The target was the DNA-binding protein NEQ150 from Nanoarchaeum equitans.

Target sequence: MDLEEIRKKKLEELKKEEAKRKLLEQLESNVMQYLTSEAKQRLYNIKMAHPEKYELALQILYRVIQQTPTIIDDTTLKKLLAKLFQKREPKIRFIRK

Starting binder sequence: MGYEEVLRMIESEPYLSEREKEILIGALEVMEELYKSGSPNRRRLAEAFENLIIQVEREAAAQ

Nothing was measured at the bench, and all structures and effects on binding were computed predictions.

## Round 1: position 20

With p.Glu20Trp in place, the binder was predicted to underperform the starting design, which remained the template. Binder Glu20, in helix 2, had no steady partner. The tryptophan lay against target Arg63, but binder Leu24 lost that residue and binder Ile23 lost target Gln59 and Ile60. The bulky ring may have displaced more useful packing.

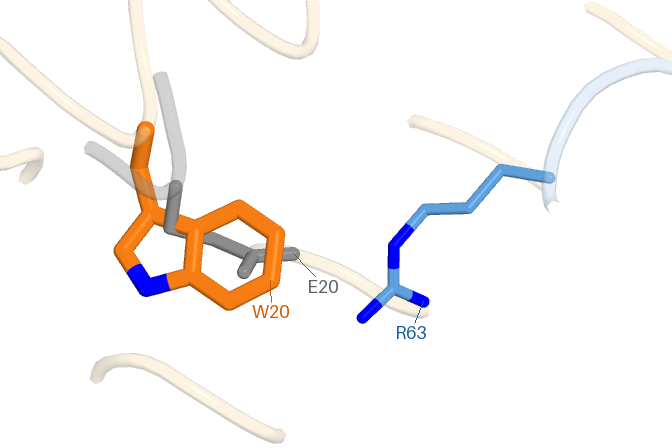
Mutation p.Glu20Trp beside target Arg63, with the old side chain gray, the new one orange and the target blue. The close-ups each come from a single predicted structure, whose polar contacts are dashed; some don't hold up in repeat predictions, and the text doesn't count them.

## Round 2: positions 6 and 51

The binder was altered by p.Val6Thr and p.Asn51Arg, and its predicted grip loosened greatly. Binder Val6 had made no lasting target contact, and Asn51 had only grazed target Gln67. The variant could not be placed reliably on the target, so its contacts offered no explanation. Both mutations were dropped.

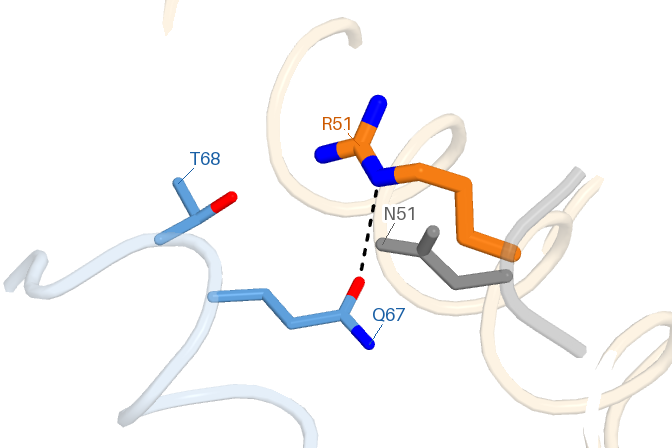
Mutation p.Asn51Arg with target Gln67 and Thr68, the old binder overlaid on the new pose.

## Round 3: positions 44 and 59

The computed affinity of the p.Arg44Tyr and p.Glu59Asp variant was roughly maintained. Binder Tyr44 gave up the arginine's faint contact with target Thr68, while the shorter Asp59 preserved the salt bridge to target Arg63 in a shifted pose. Keeping the negative charge may have cushioned the change. The template stayed as it was.

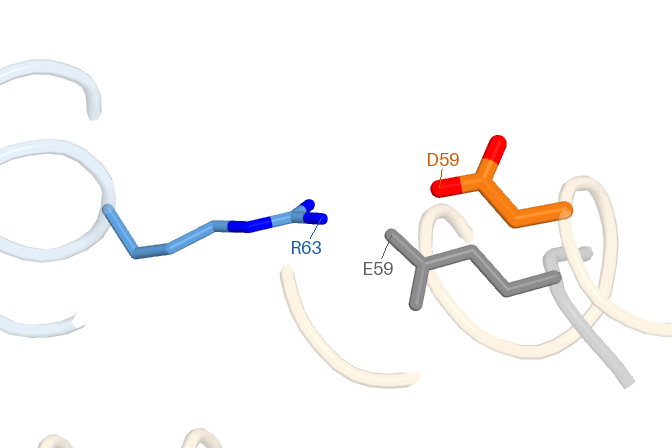
Mutation p.Glu59Asp with target Arg63, the old binder overlaid on the new pose.

## Round 4: positions 55 and 57

When p.Gln55Glu and p.Glu57Leu were made, predicted binding stayed about level. Binder Gln55 had hydrogen-bonded to target Arg63 and Gln67, whereas Glu55 only brushed Arg63. Binder position 57 had no stable target contact in either form. The pose differed, and the contacts did not explain why the lost bonds cost so little. Neither mutation was kept.

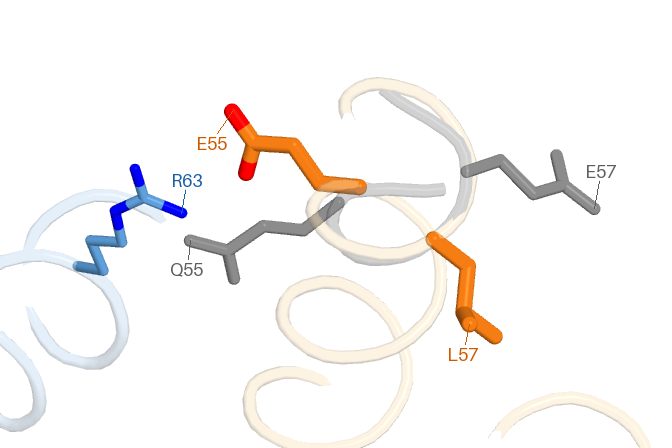
Mutations p.Gln55Glu and p.Glu57Leu with target Arg63, the old binder overlaid on the new pose.

## Round 5: position 51

With p.Asn51Arg alone, the modelled binder appeared to match the template, which was retained. The longer side chain hydrogen-bonded to target Gln67, including its backbone, but binder Leu24, Glu33 and Ala48 lost packing, perhaps offsetting the gain. This suggested that the large drop in round 2 had come from p.Val6Thr or from the combination.

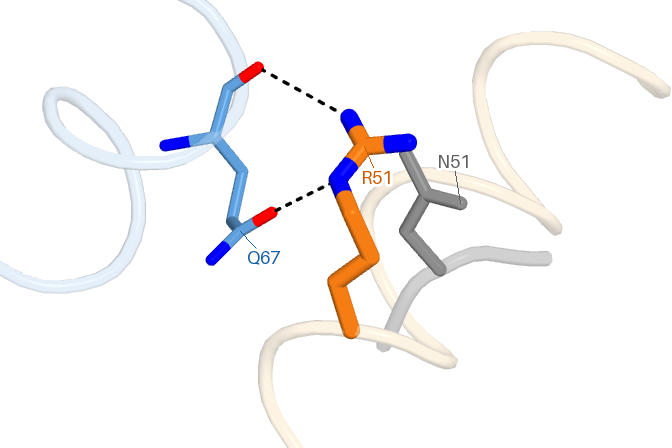
Mutation p.Asn51Arg beside target Gln67.

## Round 6: positions 19 and 55

The binder received p.Arg19Ser and p.Gln55Tyr, and its modelled hold weakened. Binder Arg19 had rested on target Leu56 and hydrogen-bonded to Gln59, and the short serine did neither. Binder Tyr55 packed against target Arg63 but lacked the glutamine's hydrogen bonds to Arg63 and Gln67. Either loss could have mattered, and the pair was discarded.

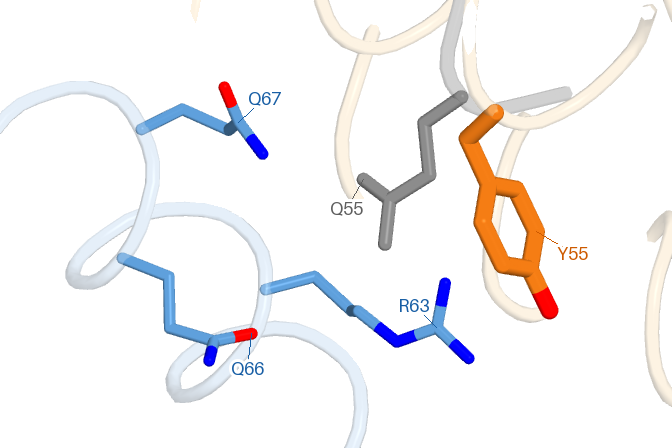
Mutation p.Gln55Tyr with target Arg63, Gln66 and Gln67.

## Round 7: position 19

The p.Arg19Tyr variant's predicted affinity increased, and it became the template. Binder Tyr19 only skimmed target Glu55, Leu56 and Gln59, in place of the arginine's packing and hydrogen bond, so its own contacts did not explain the gain. Binder Ile23 now reached target Arg63 as binder Leu24 withdrew, possibly reflecting a better seating of helix 2.

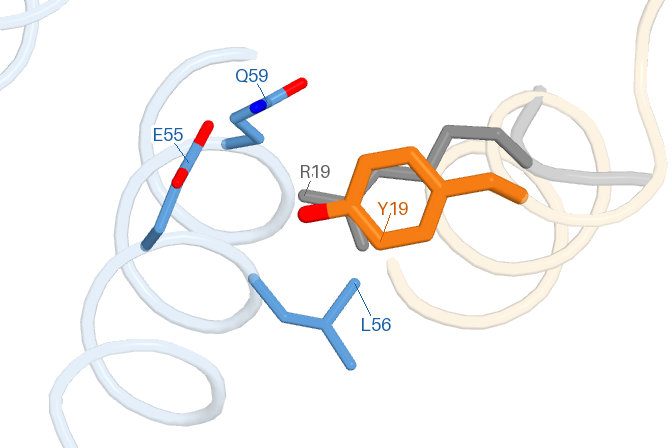
Mutation p.Arg19Tyr with target Glu55, Leu56 and Gln59.

## Round 8: positions 52 and 59

When p.Leu52Asn and p.Glu59Asp were introduced, computed binding fell sharply, and neither was kept. Binder Leu52 had lightly touched target Gln67, and binder Glu59 had paired with target Arg63. The variant had no dependable pose. Because Asp59 had been tolerated in round 3, suspicion fell on the polar, helix-disfavoring asparagine, although this round did not isolate it.

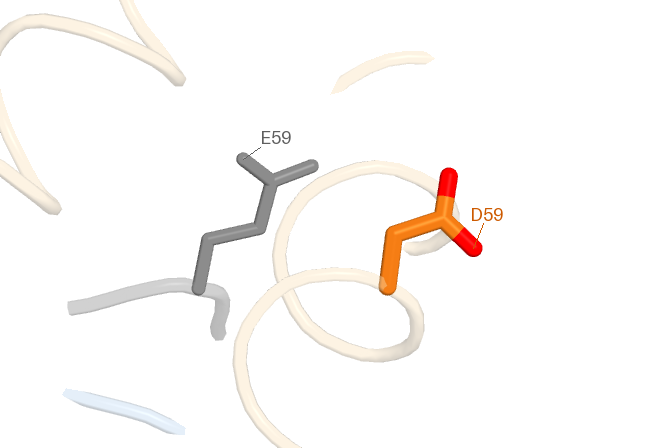
Mutation p.Glu59Asp, the old binder overlaid on the new pose, with no target residue near enough to draw.

## Round 9: positions 23 and 31

With p.Ile23Trp and p.Met31Glu in place, the binder was predicted to fall far short of the template. Binder Ile23 had packed against target Gln59, Ile60 and Arg63, and binder Met31 against target Val64 and Gln67. No trustworthy pose emerged, and both mutations were rejected. An oversized ring, a charge beside a nonpolar valine, or both could have disrupted this face.

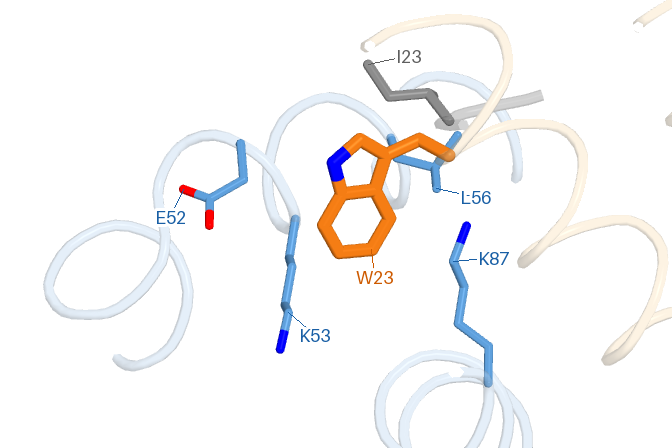
Mutation p.Ile23Trp with target Glu52, Lys53, Leu56 and Lys87, the old binder overlaid on the new pose.

## Round 10: positions 19 and 22

The binder was changed by p.Tyr19Asn and p.Glu22Ala, and its expected grip became much looser. Binder Glu22 had leaned on target Leu56, which binder Tyr19 also grazed. Shortening both may have uncovered that leucine, but the new placement was too uncertain to tell. The template was unchanged.

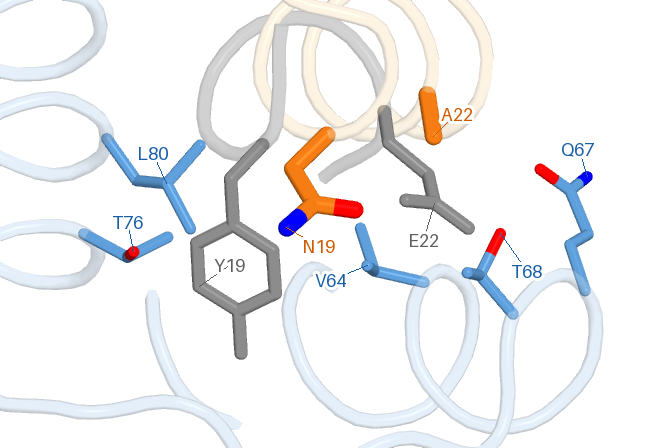
Mutations p.Tyr19Asn and p.Glu22Ala with target Val64, Gln67, Thr68, Thr76 and Leu80, the old binder overlaid on the new pose.

## Round 11: position 26

The p.Gly26Ala variant's computed affinity decreased, so glycine stayed. Binder Gly26 had sat just within reach of target Ile60 and Leu84. The added methyl met Ile60, but binder Glu22, Ile23 and Glu33 lost their packing against target Leu56, Ile60 and Leu80, respectively. Even alanine may have wedged the helices apart.

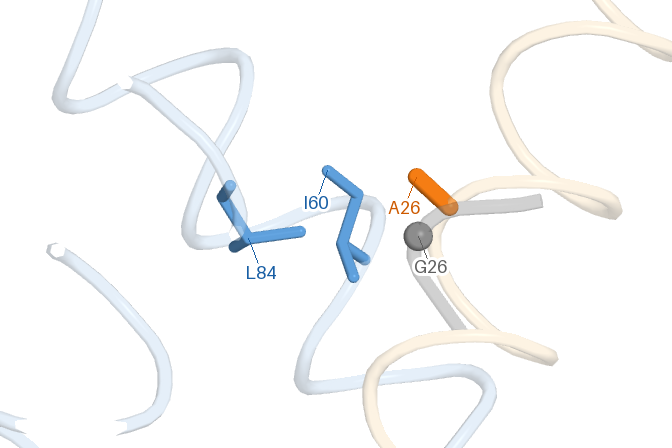
Mutation p.Gly26Ala with target Ile60 and Leu84.

## Round 12: position 52

When p.Leu52Thr was made, predicted binding went down, and leucine was retained. Its slight contact with target Gln67 vanished, as did the salt bridge from binder Glu59 to target Arg63 and the packing of binder Ile23 against target Ile60 and Arg63. Leucine probably supported the surrounding interface better than a polar residue less suited to a helix, consistent with round 8.

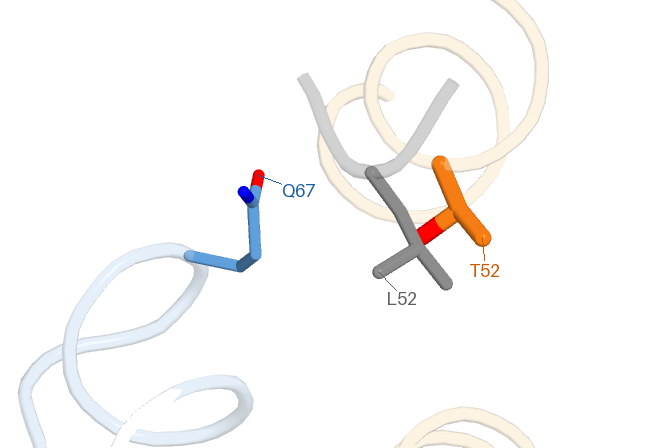
Mutation p.Leu52Thr beside target Gln67.

## Round 13: position 59

Carrying p.Glu59Gln, the modelled binder appeared weaker than the template, and the mutation was dropped. The salt bridge to target Arg63 gave way to a glancing contact. Glutamine is about the size of glutamate but neutral, so the missing charge was the likely cause.

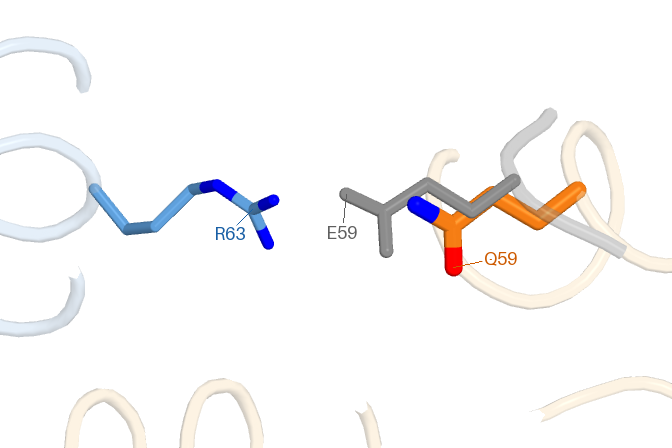
Mutation p.Glu59Gln with target Arg63, the old binder overlaid on the new pose.

## Round 14: positions 20 and 24

The binder was altered by p.Glu20Lys and p.Leu24Ser, and its predicted grip tightened. Both entered the template. Binder Leu24 had scarcely reached target Arg63, whereas the serine hydrogen-bonded to it. Binder Ala27 also settled against that arginine, and binder Tyr19 gained packing and a hydrogen bond with target Gln59. Binder Lys20, like the glutamate, had no steady partner. A small polar residue plausibly suited the arginine better, but the two mutations were not tested separately.

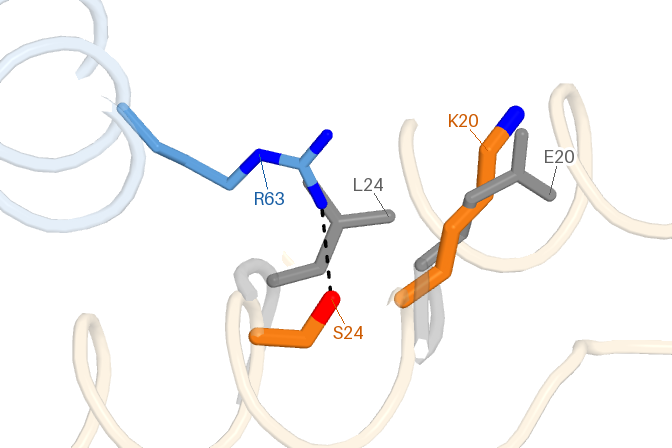
Mutations p.Leu24Ser and p.Glu20Lys with target Arg63.

## Round 15: positions 19 and 33

The modelled affinity of the p.Tyr19Arg and p.Glu33Asp variant was essentially maintained, and the template stood. Binder Arg19 kept the tyrosine's contact with target Leu56 and its hydrogen bond to Gln59. Binder Glu33 had packed against target Thr76 and Lys79 and formed a salt bridge with the latter, while Asp33 paired with target Lys83 instead. The mutations may each have been neutral here, or may have cancelled out.

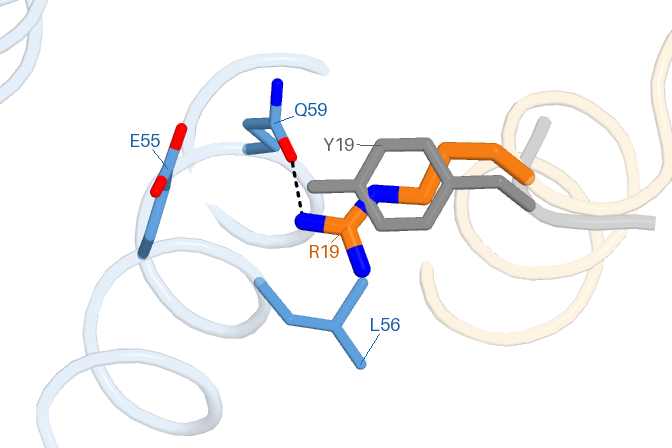
Mutation p.Tyr19Arg with target Glu55, Leu56 and Gln59.

## Round 16: positions 33 and 40

When p.Glu33Asp was combined with p.Pro40Ile, predicted binding went up, and both were kept. Binder Asp33 again traded target Lys79 for Lys83. In the binder's loop, Pro40 had only brushed target Thr68, whereas Ile40 packed against target Thr70. Binder Arg44 gained hydrogen bonds to target Thr68 and the Pro69 backbone, and binder Ala48 closed onto Thr68. A closer fit to the target's loop may have explained the gain, though p.Pro40Ile was never tried alone.

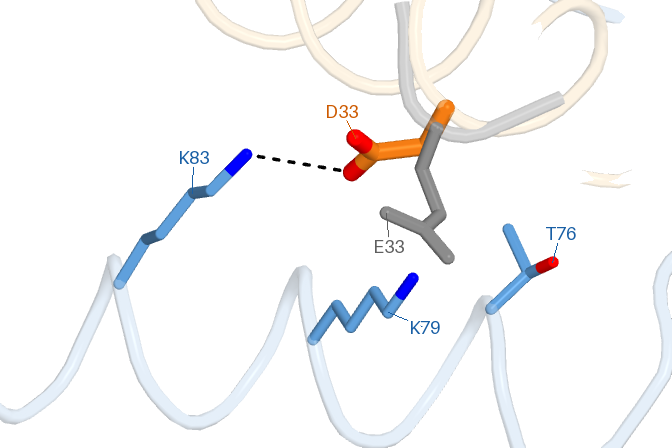
Mutation p.Glu33Asp with target Thr76, Lys79 and Lys83.

## The resulting design

The round 16 variant ranked highest and was predicted to bind far better than the start. It carried p.Arg19Tyr, p.Glu20Lys, p.Leu24Ser, p.Glu33Asp and p.Pro40Ile, and its interface was modelled with confidence.

Final binder sequence: MGYEEVLRMIESEPYLSEYKKEISIGALEVMEDLYKSGSINRRRLAEAFENLIIQVEREAAAQ

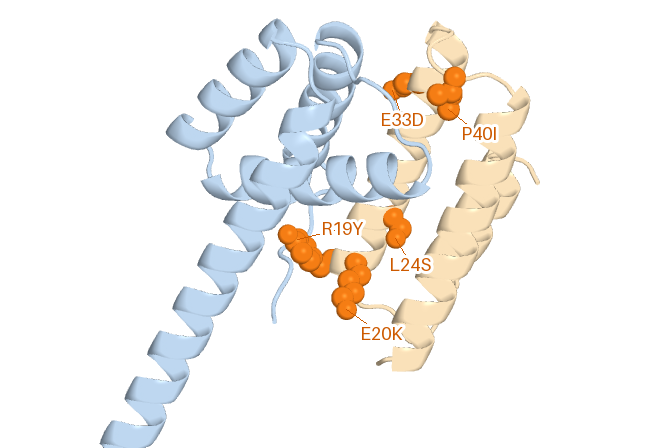
The whole final complex, with the target pale blue, the binder pale orange and side chains that differ from the start as orange spheres.

The predictions favored a largely nonpolar face on binder helix 2, with Ile23, Val30 and Met31 covering target Ile60, Val64 and Leu80. At one end, binder Glu22 and a large hydrogen-bonding residue at position 19, preferably tyrosine, covered target Leu56, with the latter also engaging Gln59. At the other, an acid at binder position 33 met a target lysine, while binder Leu34, Ile40, Arg44 and Ala48 supplied packing and hydrogen bonds along the target loop from Thr68 to Thr70.

Around target Arg63, the favored binder offered a small hydroxyl at position 24, a negative charge at 59, and packing from Ile23, Ala27, Leu52 and Gln55, whose amide also bonded to target Gln67. Single mutations in the binder argued against tryptophan at 20, even a methyl at 26, threonine at 52 and a neutral amide at 59. Less certainly, since the evidence came from pairs, the predictions disfavored threonine at 6, short side chains at 19 and 22, a bulky ring at 23 or 55, and an acid at 31.